# Nanobody variants against a gerbera lipid-transfer protein

The surface covered by this nanobody is a mostly helical face of the non-specific lipid-transfer protein from Gerbera hybrida, where glycines and other small residues lie among hydrophobic side chains, with a polar loop at one edge.

Target sequence: ISCGQVTSGLVPCFGYLAAGGPVPPACCNGVRGLNNAAKTTPDRQTACGCLKGILAANTRINLNNANSLPGKCGISIGYKITPNIDCSKIH

Starting nanobody: QLQLVESGGGLVQAGGSLRLSCTASGSLIAEGWFRQGPGKEREFVAVIQLKNGNTYYVDSVKGRFTISRDNAKNTLYLQMNSLKSEDTAVYYCAAIRDSNYFPMYWGKGTRVTVSS

Modelled complex:
């Protein structure tokens, strides 16, 4: 898995992440697809690092929206998305 | 550093049409449009994924607005038809660059006013 794949899967979510409101079905399809593609611990750690970097680069993303998104799509990722997350501790 | 330059805003009568443009250079994953109406929060309008051409719209503009991109000119378009007073807003171009941490860039906005 690559940061390009992570970002491309989340493009339909961009409106929700920046501005809130309803989560488009295409966004949840993207979240689900990335969750399924990240099958190994290294995959999940790579995806975590990509999210951390996207947050660090993109101050318009609302952290509450980012953290609520997996649950709204029926997905549990097991950690909070913050700029200071330690991705090496993700299993 | 990515610069996004919007154009095409203006005053238009309800029922009319307007085409917004946004130029951006560099390697992009996605581009889109957001808008902020008077006294409102910025809201998502439309996005296009550059690799596959897939598009997504907020429900309130479906059937009326079309997002497209001319990759040869590095230009994003938003064709706005059947405009309503509710579409009055500052429209912002946004882009996600294909580089480290996929930074997101925003333009300064172009004002669209839909009258009577």
């Amino acid at each position: 898995i690559s940061c390009g794949q992570v970002t491309s899967g989340l493009v339909p979510c961009f409106g929700y992440l920046a501005a809130g409101g309803p989560v488009p079905p295409a966004c949840c399809n993207g979240v689900r697809g990335l969750n399924n593609a990240a099958k190994t611990t290294p995959d999940r750690q790579t995806a975590c690092g990509c999210l951390k970097g996207i947050l660090a680069a993109n101050t318009r993303i609302n952290l509450n929206n980012a953290n609520s998104l997996p649950g709204k799509c029926g997905i549990s990722i097991g950690y909070k998305i913050t700029p200071n997350i330690d991705c090496s501790k993700i299993h | 550093q990515l610069q996004l330059v919007e154009s095409g805003g203006g005053l238009v009568q309800a029922g009319g049409s307007l085409r917004l443009s946004c130029t951006a250079s560099g390697s992009l994953i996605a581009e889109g449009w957001f808008r902020q109406g008077p006294g409102k929060e910025r809201e998502f309008v439309a996005v296009i994924q550059l690799k596959n051409g897939n598009t997504y719209y907020v429900d309130s503009v479906k059937g009326r607005f079309t997002i497209s991109r001319d990759n040869a000119k590095n230009t994003l378009y938003l064709q706005m038809n059947s405009l309503k007073s509710e579409d009055t807003a500052v429209y912002y171009c946004a882009a996600i660059r294909d580089s480290n941490y996929f930074p997101m860039y925003w333009g300064k906005g172009t004002r669209v006013t839909v009258s009577s």

All structures and binding outcomes here were computed, not measured. Nanobody numbering is sequential along the chain, and every substitution is in the binder.

## A30→M/Q49→Y/M104→T

The starting nanobody could not be placed reliably on the target, so A30, Q49 and M104 had no assignable partners. Incorporating the three substitutions was predicted to reduce affinity. The variant could not be placed either, leaving no structural explanation, and the start remained the working design.

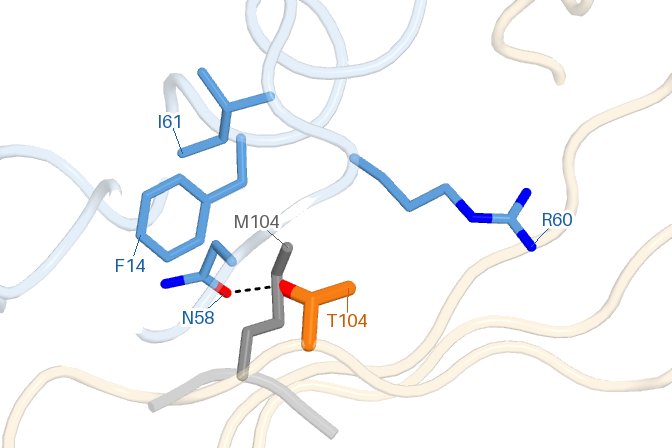
M104→T near target F14, N58 and R60, with the old side chain gray, the new one orange and target residues blue. In every panel, a dashed line is a polar contact in that particular model; the text follows the consensus of the predictions, so the two can differ.

## Q49→H/P103→R

Neither Q49 nor P103 had defined contacts. With histidine and arginine in their places, predicted binding was better, and this became the working design. A clear pose emerged: H49 hydrogen-bonded to the side chain and backbone of target S8 and lay against target V11, while R103 grazed target A57 and N58. Either substitution could have contributed.

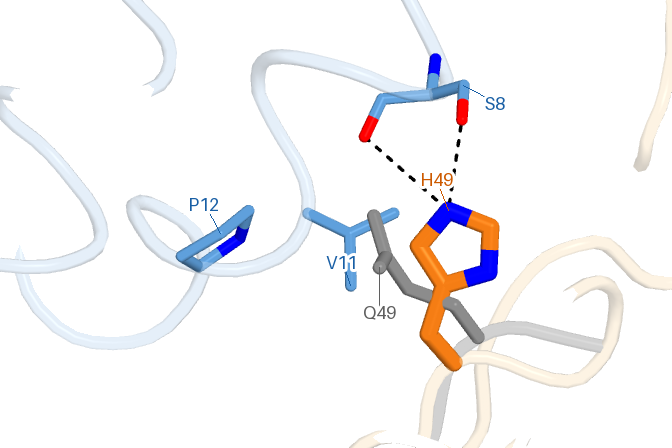
Q49→H beside target S8, V11 and P12.

## R103→H

Histidine replaced the arginine that brushed target A57 and N58. Versus the working design, this variant was expected to be the weaker binder. H103 packed against target A57 and bonded to its backbone, but H49 lost both hydrogen bonds to target S8. The local gain may have come at the expense of that polar anchor.

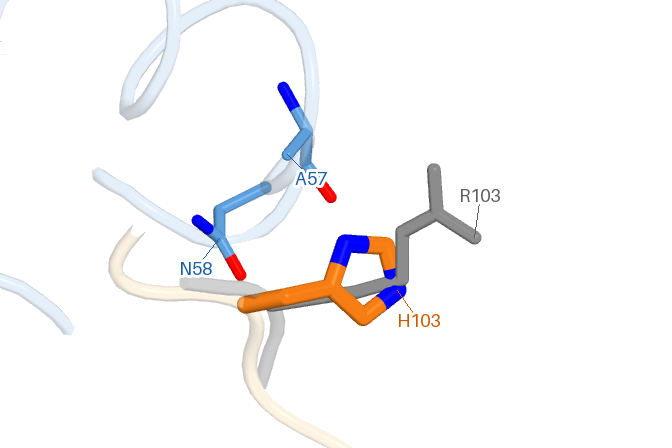
R103→H beside target A57 and N58.

## Y101→P/R103→P

Y101 rested on target G53, with R103 at the margin of the interface. Two prolines here were computed to be neutral for binding and were not kept. P101 met target A57 and F102 reached target G4, while H49 lost its bonds to target S8, so gains and losses perhaps cancelled.

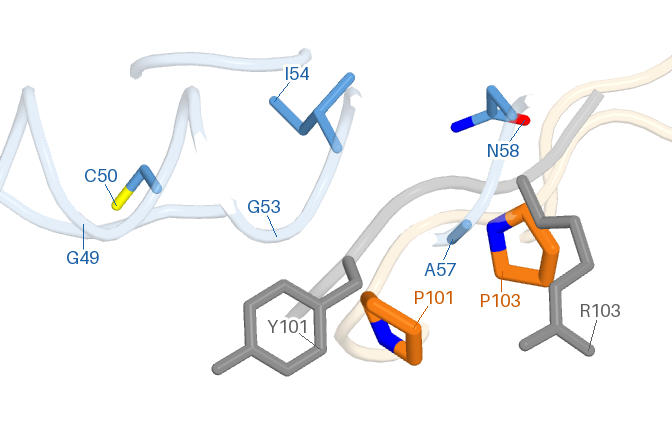
Y101→P/R103→P near target G53, I54, A57 and N58.

## Y56→I/N100→M/Y101→H

Y56 covered target P12 and A26, N100 skimmed target C3, and Y101 touched target G53. Replacing all three was predicted to reduce affinity slightly. I56 contacted target P12 and P24, M100 settled against target C3, and H101 added a backbone bond to target N58. H49 lost its bond to the backbone of target S8, but no single substitution could be blamed.

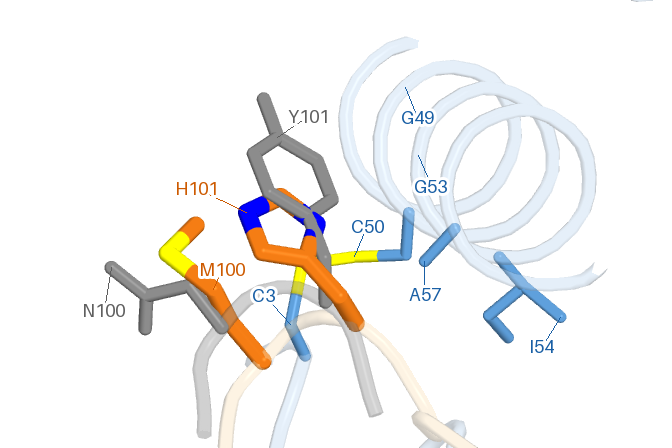
N100→M/Y101→H near target C3, C50 and G53.

## R103→S

This design put a small serine where arginine only just reached target A57 and N58. Modelled binding was far worse than that of the working design, and no reliable pose remained. Arginine's sparse contacts did not explain so large an effect.

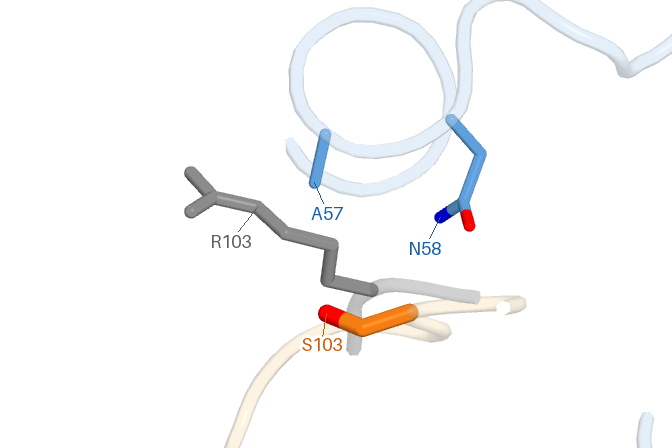
R103→S near target A57 and N58.

## I29→N/R103→Y

I29 lay across target T7, S8 and V11, and R103 sat beside target A57 and N58. The double variant was predicted to be the weaker binder. The pose shifted, with N29 hydrogen-bonding to target S8, Y103 leaning on target A57, and binder F34 moving from target G15 and A18 to V11. The two substitutions' effects could not be separated.

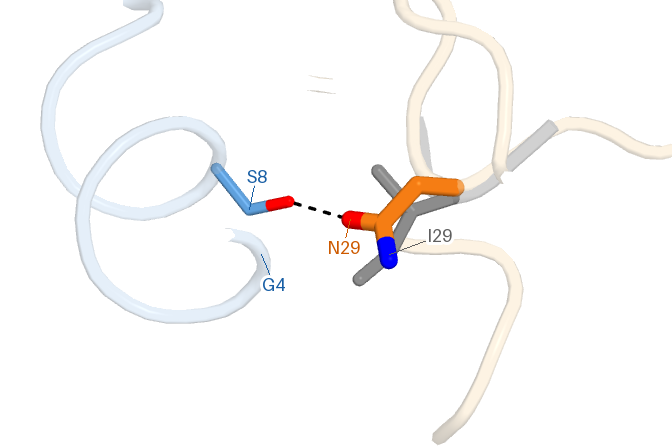
I29→N near target G4 and S8, with the old binder laid onto the new pose.

## F102→T

F102 packed against target T7 and I54, and its backbone bonded to target N58. Threonine was computed to be strongly unfavorable for binding. The nanobody no longer adopted a dependable pose, probably because a short, polar side chain could not replace the ring's hydrophobic packing.

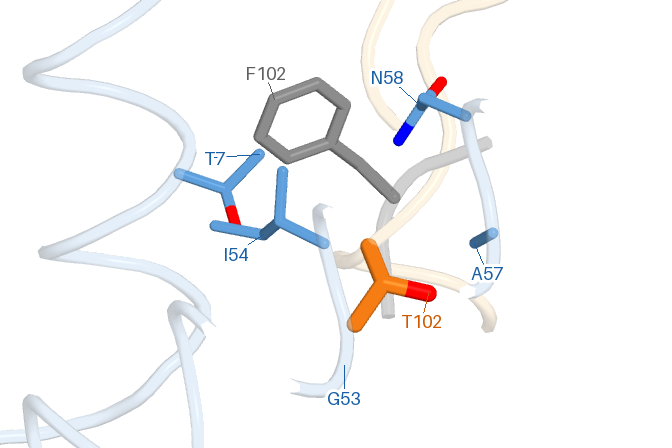
F102→T near target T7, I54 and N58.

## Y101→P

Proline replaced the tyrosine on target G53, this time with R103 retained. The substitution was predicted to boost affinity greatly and entered the working design.

The nanobody shifted, and the backbone of P101 hydrogen-bonded to target T7. Framework residues F34, E41 and F44 gained contacts with target V11, A19 and P12, respectively, while I29 left target T7 and S8. Proline restricts the backbone and may have held the loop in a shape suited to this pose. Since Y101→P/R103→P had been neutral, the benefit apparently depended on position 103 too.

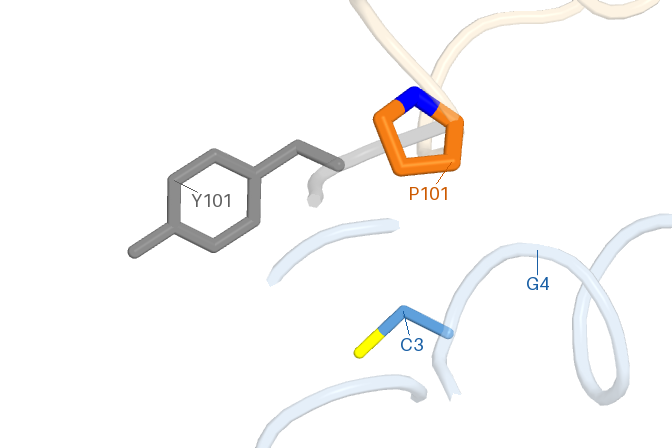
Y101→P near target C3 and G4, with the old binder superposed on the new pose.

## I29→N

In the shifted pose, I29 touched only target G4. Predicted binding with asparagine was slightly better, and it was carried forward. N29 kept the same contact, so the structure offered no clear reason for the gain.

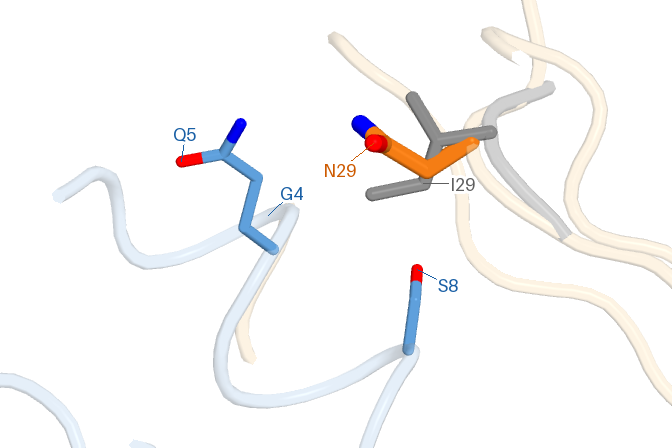
I29→N beside target G4, Q5 and S8.

## P101→Y/F102→H

P101 now lay against target C3, and F102 nestled among target C3, C50, G53 and I54. Versus the working design, this variant was expected to be much the weaker binder. Both new residues kept those partners and their backbone bonds, although H49 traded the backbone of target S8 for its side chain. Lost loop rigidity or a polar ring in a nonpolar patch could each have been responsible.

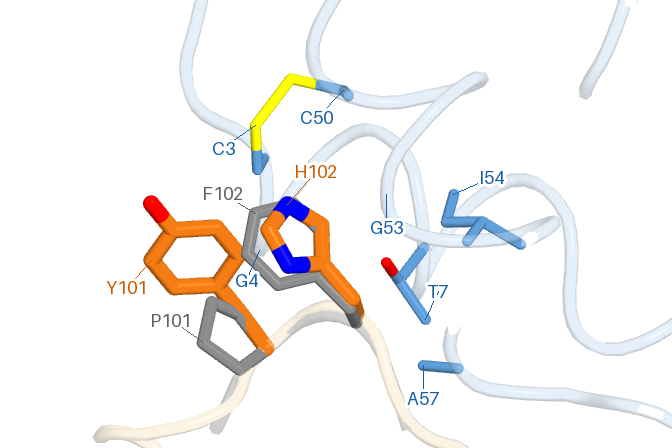
P101→Y/F102→H among target C3, T7, C50 and I54.

## N29→T

N29 rested against target G4. Threonine was modelled as neutral for binding, so asparagine stayed. T29 hydrogen-bonded to target S8 instead, apparently an even exchange at a peripheral position.

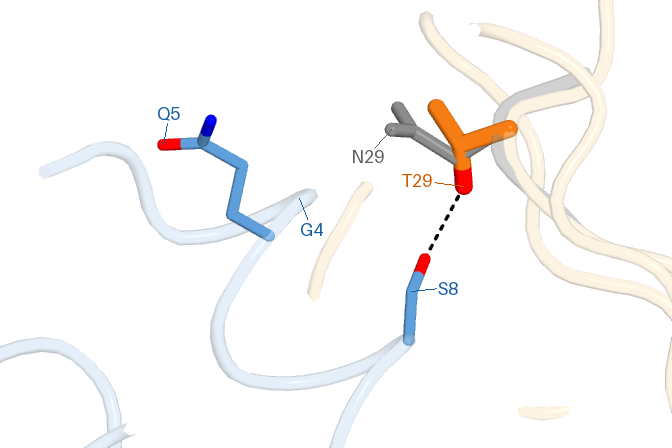
N29→T beside target G4, Q5 and S8.

## I96→V/D98→E/F102→Y

I96 touched target T7 and V11, D98 had no consistent partner, and F102 occupied the patch around target C3 and I54. Together these conservative substitutions were predicted to boost affinity, giving a new working design.

V96 kept only target T7, and E98 still lacked a steady contact. Y102 retained target C3, G53 and I54 and the backbone bond to target N58, but lost target C50. The contacts did not account for the improvement, and none of the three could be credited alone.

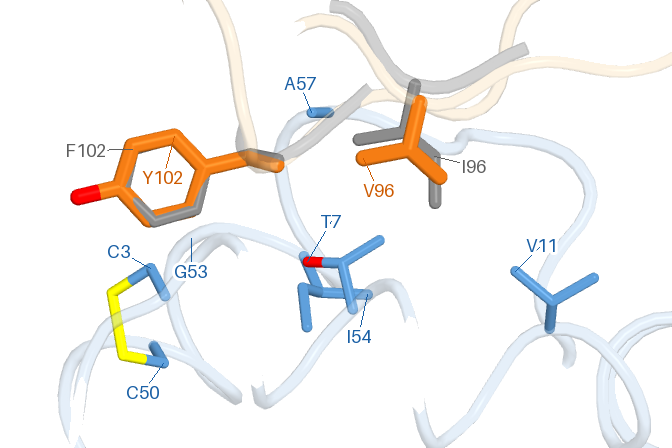
I96→V/F102→Y near target C3, T7, V11 and I54.

## Y102→V/R103→W

Y102 covered target C3, G53 and I54, while R103 still skirted target A57 and N58. With valine and tryptophan, computed binding was on par with that of the working design, which was retained. V102 preserved tyrosine's contacts, and W103 packed against target A57. An aromatic ring at 102 thus seemed dispensable, at least with tryptophan next door.

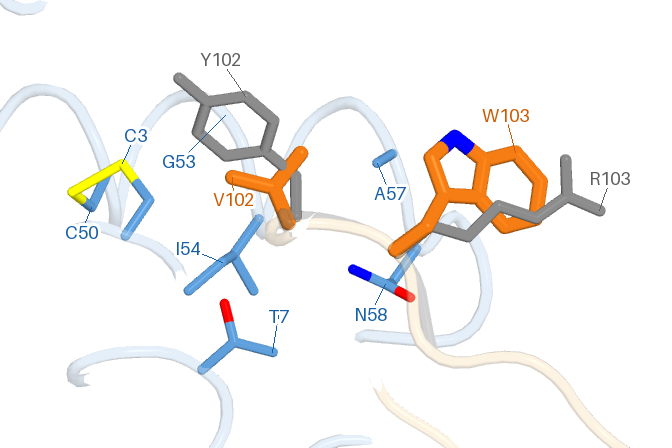
Y102→V/R103→W near target C3, I54, A57 and N58.

## P101→S/Y102→W/M104→L

P101 and Y102 shared target C3, while M104 lay on target V11 and F14 and made a backbone bond to target N58. The triple variant was predicted to be the weaker binder and was set aside. The backbone bonds survived, S101 added a hydrogen bond to target G4 and W102 reached target C50, but L104 lost target V11. A looser loop or poorer hydrophobic fit may have outweighed the additions.

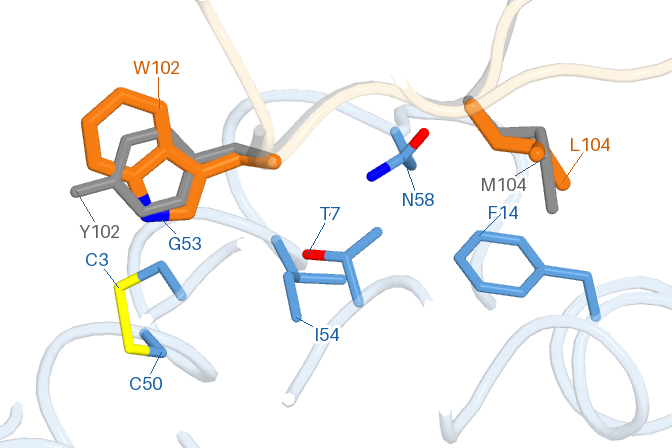
Y102→W/M104→L near target C3, F14, C50 and N58.

## What the predictions favor

The best design carried I29→N/Q49→H/I96→V/D98→E/Y101→P/F102→Y/P103→R. It was predicted to bind far better than the start, through a confidently modelled interface.

Its sequence: QLQLVESGGGLVQAGGSLRLSCTASGSLNAEGWFRQGPGKEREFVAVIHLKNGNTYYVDSVKGRFTISRDNAKNTLYLQMNSLKSEDTAVYYCAAVRESNPYRMYWGKGTRVTVSS

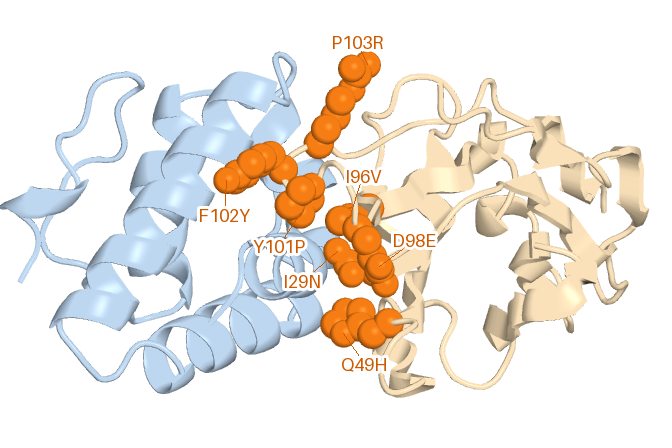
The final complex, with the target pale blue, the binder pale orange and side chains that differ from the start as orange spheres.

The predictions favor a binder that combines nonpolar packing on the helices with backbone hydrogen bonds from its third binding loop, running from position 101 to target T7 and from 102 and 104 to target N58. That loop does best with proline at 101, a largely hydrophobic residue such as tyrosine at 102 against target C3, G53 and I54, and methionine at 104 over target V11 and F14. Histidine at 49 supplies a polar anchor on target S8, while binder F34, F44, V47 and V96 provide hydrophobic cover along the target helix from T7 to F14. Position 29 accepts a small polar side chain.

The predictions disfavor threonine at 102, and histidine there when paired with tyrosine at 101. At 103 they favor arginine over serine, histidine or proline, despite its light contact. Extra contacts were not enough by themselves, particularly when the bond from H49 to the backbone of target S8 was lost.